A binder to this site on a DUF1737 domain-containing protein faces two kinds of chemistry at once: a loop rich in aspartates, which interact readily with water, and a helix bearing oily leucine and phenylalanine side chains.

Target sequence: MKNYYHLLSFDDDLANESANNLLKDGWELVHVGTKLTRILDNGQAYYNTEYVLGGTKEQYEKYIADSEKADKDLFSQFQLSDDD

Starting design, an 89-residue minibinder: PSILIRLMLKSAPNPEAFLSMMKEFLAAMSAIEAQGLSEGERDRLMTATGREKLDEYLRENGIPLSDASADRVVRDAIAFYWERRRRAQ

The two are predicted to dock like this:
């Protein structure tokens, strides 16, 4: 049916915010569902909501570029130096 | 690898407290690396120590985060530490 260049999925406690950020950039919400994310040693299962977003090649390339810029800014906040 | 860290900072009720916790976290990872442990013991200790620091921050700031998500935040923070180390080479 629809063709996407790339799918991104988010399934942690911050997943809704991540999905909304991509929706603002024009990505399409492809799937929302419940996902098993962890099984403890005692066999207890944990489930989260999973959001899957589909994007075009241009949207994915922008996402990667924005992420790299934001990472660079984050690293600068921690004051890396050559002497470290 | 840094998306959760960036989201935690963006949504932090006290960004200075988050940055302070991250600085202490990175220093603790460096101290653990300097101990010369096996990779398995090092990684286990880094994870346990990181969770302790994150849990204290979450408690002090009233931030609800599930154990599963907290584990992912610590995993990503340790990856951030290793990337920072790699860039310093």
């Amino acid at each position: 049916m629809k063709n996407y260049y790339h799918l991104l999925s988010f399934d942690d406690d911050l997943a809704n915010e991540s999905a909304n950020n991509l929706l603002k950039d024009g990505w399409e919400l492809v799937h929302v569902g419940t996902k098993l994310t962890r099984i403890l040693d005692n066999g207890q299962a944990y489930y989260n909501t999973e959001y899957v977003l589909g994007g075009t090649k241009e949207q994915y390339e922008k996402y990667i570029a924005d992420s790299e810029k934001a990472d660079k800014d984050l690293f600068s906040q921690f004051q890396l130096s050559d002497d470290d | 690898p840094s998306i959760l860290i960036r989201l935690m900072l963006k949504s932090a009720p006290n960004p200075e407290a988050f940055l302070s916790m991250m600085k202490e976290f990175l220093a603790a990872m460096s101290a653990i690396e300097a101990q010369g442990l096996s990779e398995g013991e090092r990684d286990r200790l880094m994870t346990a120590t990181g969770r302790e620091k994150l849990d204290e921050y979450l408690r002090e700031n009233g931030i609800p985060l599930s154990d599963a998500s907290a584990d992912r935040v610590v995993r990503d923070a340790i990856a951030f530490y290793w990337e920072r180390r790699r860039r310093a080479q």

All structures and binding outcomes here come from computation, and none has been measured. Each mutant is compared with its parent, the best design up to that point. Mutations are always in the binder, and target residues are labelled as such.

## Mutant 1: S66K

Problem: Loop residue S66 hydrogen-bonds to target D13 through both backbone and side chain. What does S66K do?

Solution: Predicted binding is reduced, and the parent stays. The mutant cannot be placed reliably on the target, but a long lysine probably cannot reproduce serine's short-range bond, despite its attractive charge.

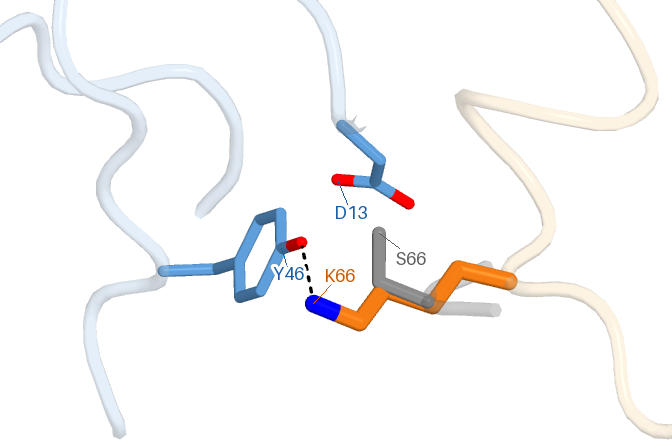
S66K beside target D13 and Y46, with the old side chain gray, the new one orange and target residues blue. Each close-up shows one of several predicted models, with close polar atoms joined by dashes; the discussion ignores those that don't recur across predictions.

## Mutant 2: L7A

Problem: L7 in helix 1 rests against target L14 and E17. How does L7A fare?

Solution: It is a poorer predicted binder and is dropped. Its position on the target is uncertain, though alanine plausibly covers too little of the surface that leucine buries.

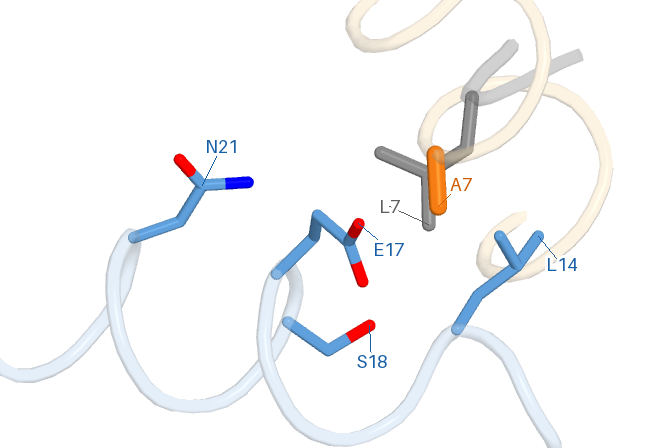
L7A with target L14, E17, S18 and N21.

## Mutant 3: M8W and A68W

Problem: M8 in helix 1 contacts target L14, while A68 in helix 4 only grazes target R38. What if both become tryptophan?

Solution: Predicted binding is greatly improved, and this becomes the parent. W8 lies against target L74 and Q77. W68 meets target T37 and hydrogen-bonds to the backbone of target D11, while binder L9 gains target A70. The large rings probably bury more surface on both sides of the site, but their separate contributions are unknown.

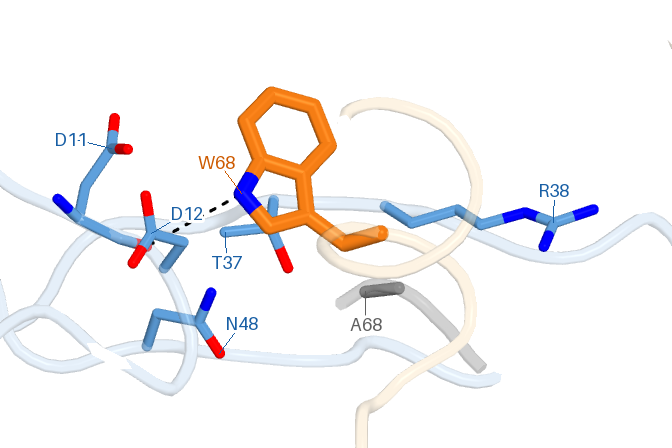
A68W with target D11, D12, T37, R38 and N48.

## Mutant 4: P1M

Problem: P1, at the binder's tip, touches target Y63 and S67. What follows from P1M?

Solution: The mutant is predicted to bind better, so M1 is carried forward. It keeps both contacts and adds a backbone hydrogen bond to target Y63, although binder R84 loses target L80. Without proline's ring, the terminus may settle more easily.

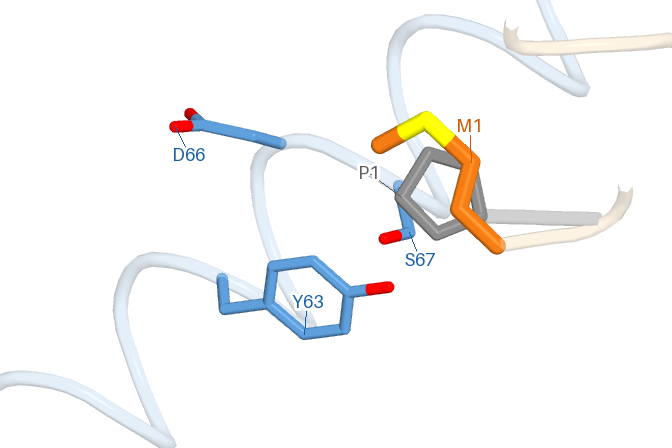
P1M with target Y63, D66 and S67.

## Mutant 5: I3N and F80W

Problem: I3 in helix 1 contacts target D12 and L14, and F80 in helix 4 sits among target L74, F75 and F78. What do I3N and F80W do together?

Solution: Predicted binding is reduced, and neither is kept. N3 scarcely reaches its neighbours. W80 hydrogen-bonds to target D71 but leaves target F78, and binder I5 and E83 lose target L74 and F75, respectively. Lost nonpolar contact at either position may outweigh the new bond.

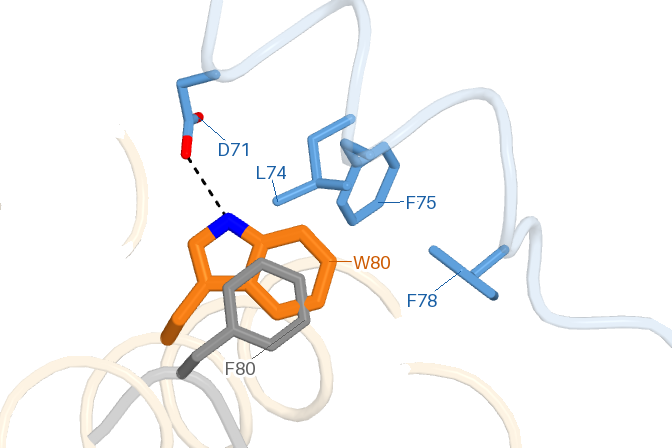
F80W with target D71, L74, F75 and F78.

## Mutant 6: L7E and R87H

Problem: In this parent, L7 only brushes target L14, and R87 in helix 4 leans on target F75. How does L7E with R87H compare?

Solution: The mutant is predicted to bind far worse and is discarded. No dependable complex emerges. Glutamate may be repelled by the acidic target, or histidine may fall short of target F75.

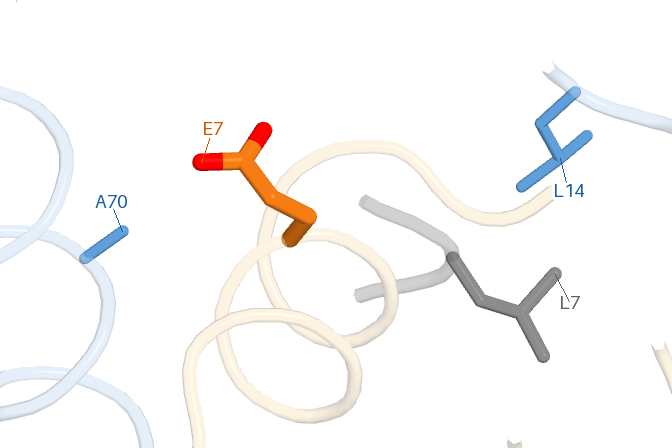
L7E, laid onto the parent's pose, with target L14 and A70.

## Mutant 7: W68F and R87Q

Problem: W68 now contacts target D11, D12, T37 and N48, hydrogen-bonding to the T37 backbone, and R87 touches target F75. What is the effect of W68F with R87Q?

Solution: Predicted binding is essentially unchanged, and the parent stays. F68 retains target D12, T37 and N48, and Q87 retains target F75, though binder E83 loses it. Neither tryptophan's hydrogen bond nor arginine's charge appears essential here.

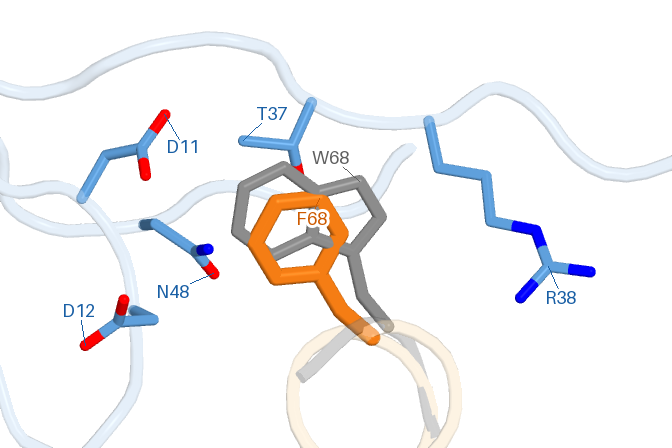
W68F with target D11, D12, T37, R38 and N48.

## Mutant 8: I5T

Problem: I5 in helix 1 lies against target L74. What does I5T change?

Solution: The mutant is predicted to bind about as well and is not adopted. T5 touches target A70 and hydrogen-bonds to target D71, which may offset the lost leucine contact.

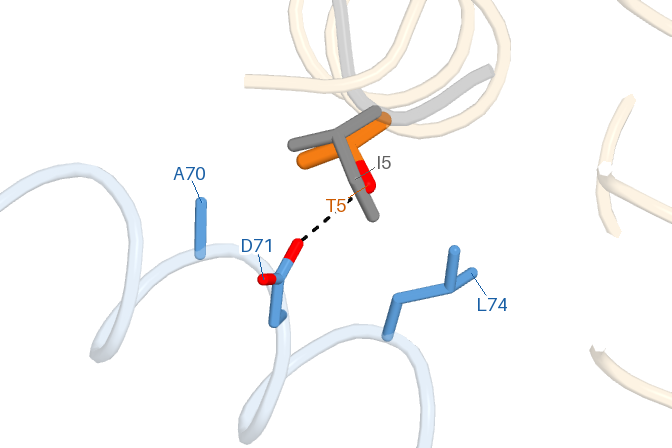
I5T with target A70, D71 and L74.

## Mutant 9: L26Y and R72F

Problem: L26 in helix 2 contacts target F78, and R72 in helix 4 forms a salt bridge with target D11. What happens with L26Y and R72F?

Solution: This is a far poorer predicted binder, so the parent stands. Neither new ring holds a consistent target contact. Binder L19 also loses target F78, although L65 gains target L14. Tyrosine may fit poorly in leucine's space, and phenylalanine cannot pair with the acidic loop; either could be responsible.

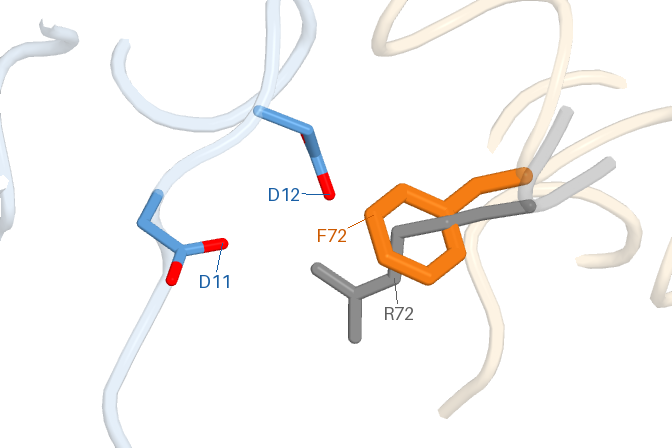
R72F with target D11 and D12.

## Mutant 10: R6K and F80H

Problem: R6 in helix 1 now touches target F10, forms a salt bridge with target D12 and hydrogen-bonds to target S18. F80 contacts target L74, F75 and F78. How do R6K and F80H fare?

Solution: Predicted binding is sharply reduced, and both are dropped. K6 keeps both polar links but trades target F10 for L14. H80 bonds to target D71 and loses target L74 and F78, while binder E83 and R87 lose target F75. A thinner hydrophobic cluster is a plausible cause, though lysine may contribute.

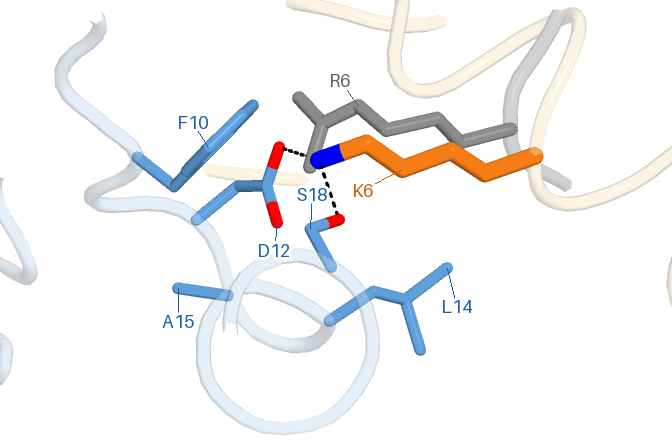
R6K with target F10, D12, L14, A15 and S18.

## Mutant 11: R6T and L65N

Problem: R6 engages target F10, D12 and S18, and loop residue L65 rests on target D13. What comes of R6T with L65N?

Solution: The mutant is predicted to bind much worse and is set aside. T6 reaches only target L14, which binder I3 loses, and N65 hardly meets target D13. Losing arginine's polar links probably matters, but the loop mutation may share the cost.

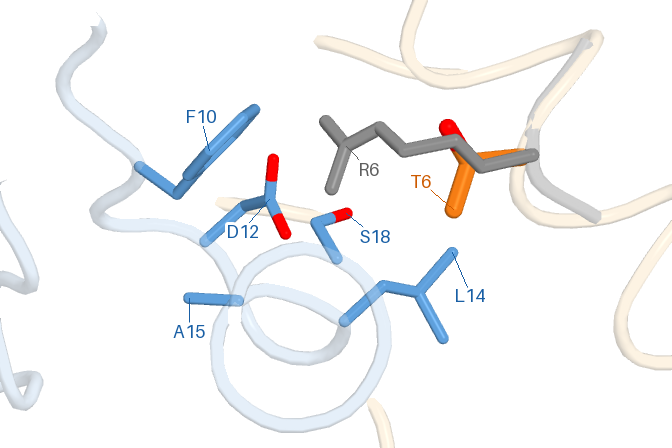
R6T with target F10, D12, L14, A15 and S18.

## Mutant 12: I5V and L26I

Problem: I5 touches target L74, and L26 touches target F78. What do I5V and L26I do?

Solution: Predicted binding stays about level, and the parent is retained. V5 shifts to target A70, while I26 still meets target F78. Both side chains remain aliphatic, which likely explains the tolerance.

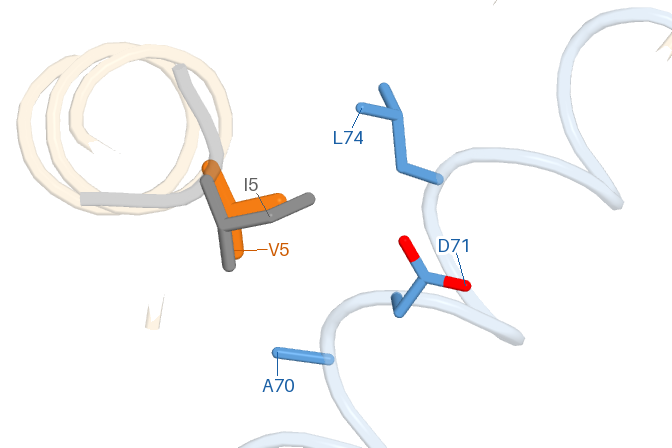
I5V with target A70, D71 and L74.

## Mutant 13: F18E and R87I

Problem: F18 in helix 2 makes glancing contact with target L74, and R87 lies on target F75. How does F18E with R87I compare?

Solution: It is a much poorer predicted binder and is rejected. With no reliable placement, contacts cannot explain the result. A charge replacing F18 might disturb the binder's own core, or branched isoleucine might suit target F75 poorly.

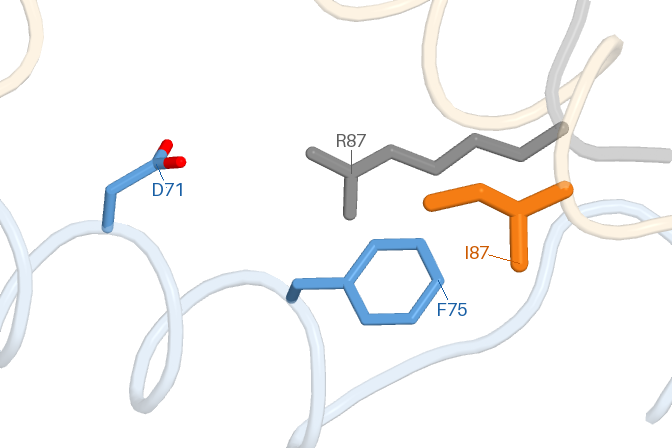
R87I with target D71 and F75.

## Mutant 14: S69D

Problem: S69 in helix 4 sits against target D13, hydrogen-bonding to its backbone and side chain. What does S69D do?

Solution: Predicted binding is about unchanged, so the parent stays. D69 keeps the backbone bond but brings negative charge near target D12 and D13. Binder R72 loses its bridge to target D11, and W68 trades target T37 for R38. Added contact of K10 with target E17 and of L65 with target L14 may compensate.

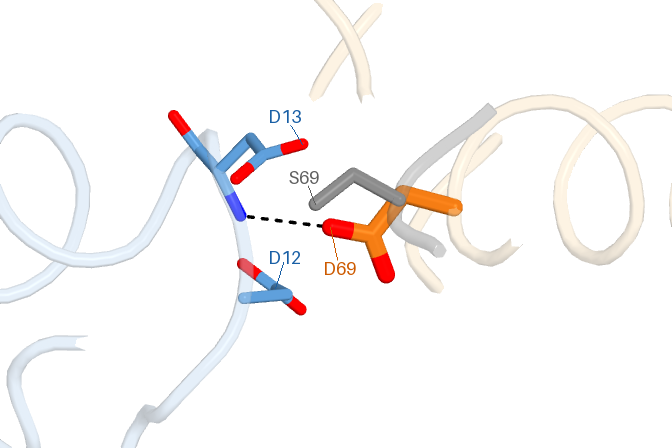
S69D with target D12 and D13.

## Mutant 15: K10M

Problem: K10 in helix 1 forms a salt bridge with target E17. What is the effect of K10M?

Solution: The mutant is predicted to bind worse, and lysine stays. M10 touches target L14 and E17, and binder W8 gains target A70, but these contacts apparently do not replace the charge pair.

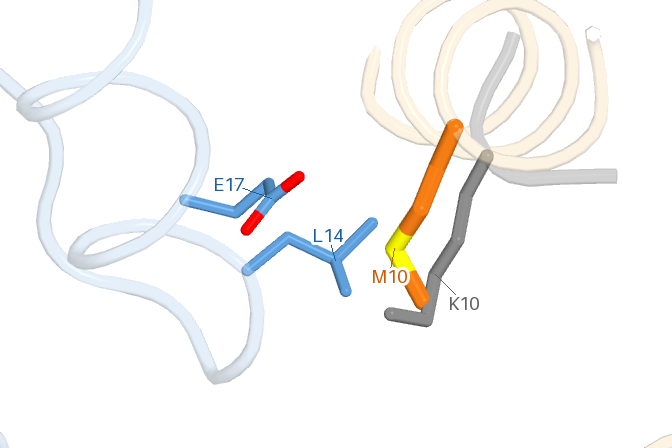
K10M with target L14 and E17.

## Mutant 16: I3M and S69D

Problem: I3 contacts target D12 and L14, and S69 hydrogen-bonds to target D13. What happens when I3M accompanies S69D?

Solution: Predicted binding is improved, and both are kept. M3 has the same partners as isoleucine, and D69 bonds to the backbone of target D13 despite their like charges. The surrounding shifts resemble those with S69D alone; in addition, R6 gains target L14 and M1 loses its hydrogen bond. Since S69D alone is neutral, the gain points to I3M, by itself or in combination. Flexible methionine may fit more snugly, though the contacts do not establish why.

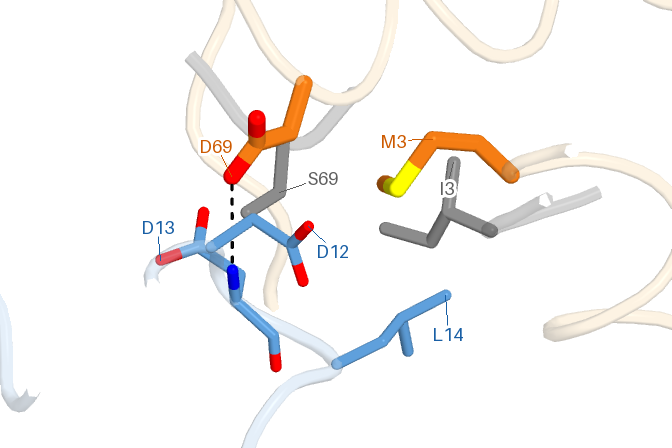
S69D and I3M with target D12, D13 and L14.

## What this target wants

The best design is mutant 16, which carries P1M, I3M, M8W, A68W and S69D. Its interface is modelled with confidence, and it is predicted to bind far better than the starting design.

Final sequence: MSMLIRLWLKSAPNPEAFLSMMKEFLAAMSAIEAQGLSEGERDRLMTATGREKLDEYLRENGIPLSDWDADRVVRDAIAFYWERRRRAQ

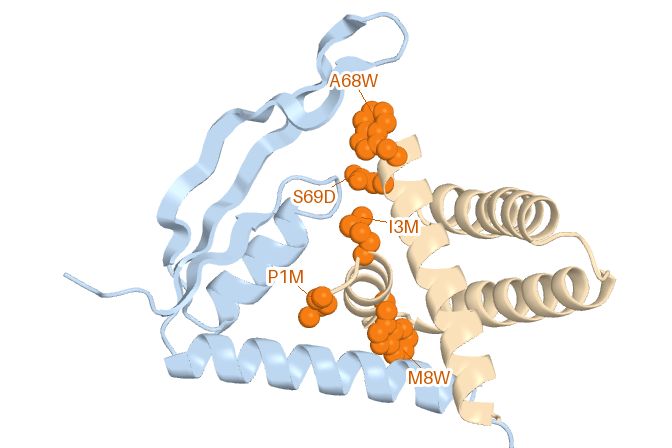
The whole final complex, with the target pale blue, the binder pale orange and side chains that differ from the start as orange spheres.

Against target L74, F75 and F78, the predictions favor a broad nonpolar surface, supplied by binder L4, I5, W8, L19, M22, L26 and F80 and edged by the long side chains of E83, R84 and R87. The largest predicted gain comes with paired tryptophans at binder positions 8 and 68, the latter ending up against target R38, L40 and Y46. Methionine suits binder positions 1 and 3.

Around the acidic loop, the predictions favor positive charges and short hydrogen-bonding groups: R6 and R72 for target D12, K10 for target E17, and S66 plus serine or aspartate at position 69 for target D13.

Modest changes at binder positions 5, 26, 68 and 87 can be tolerated. The predictions disfavor lysine at 66, trimming L7 to alanine and removing the charge of K10. They also argue against replacing R6, R72 or F80, or making positions 3, 7, 18 or 65 polar, although those warnings rest on paired mutations.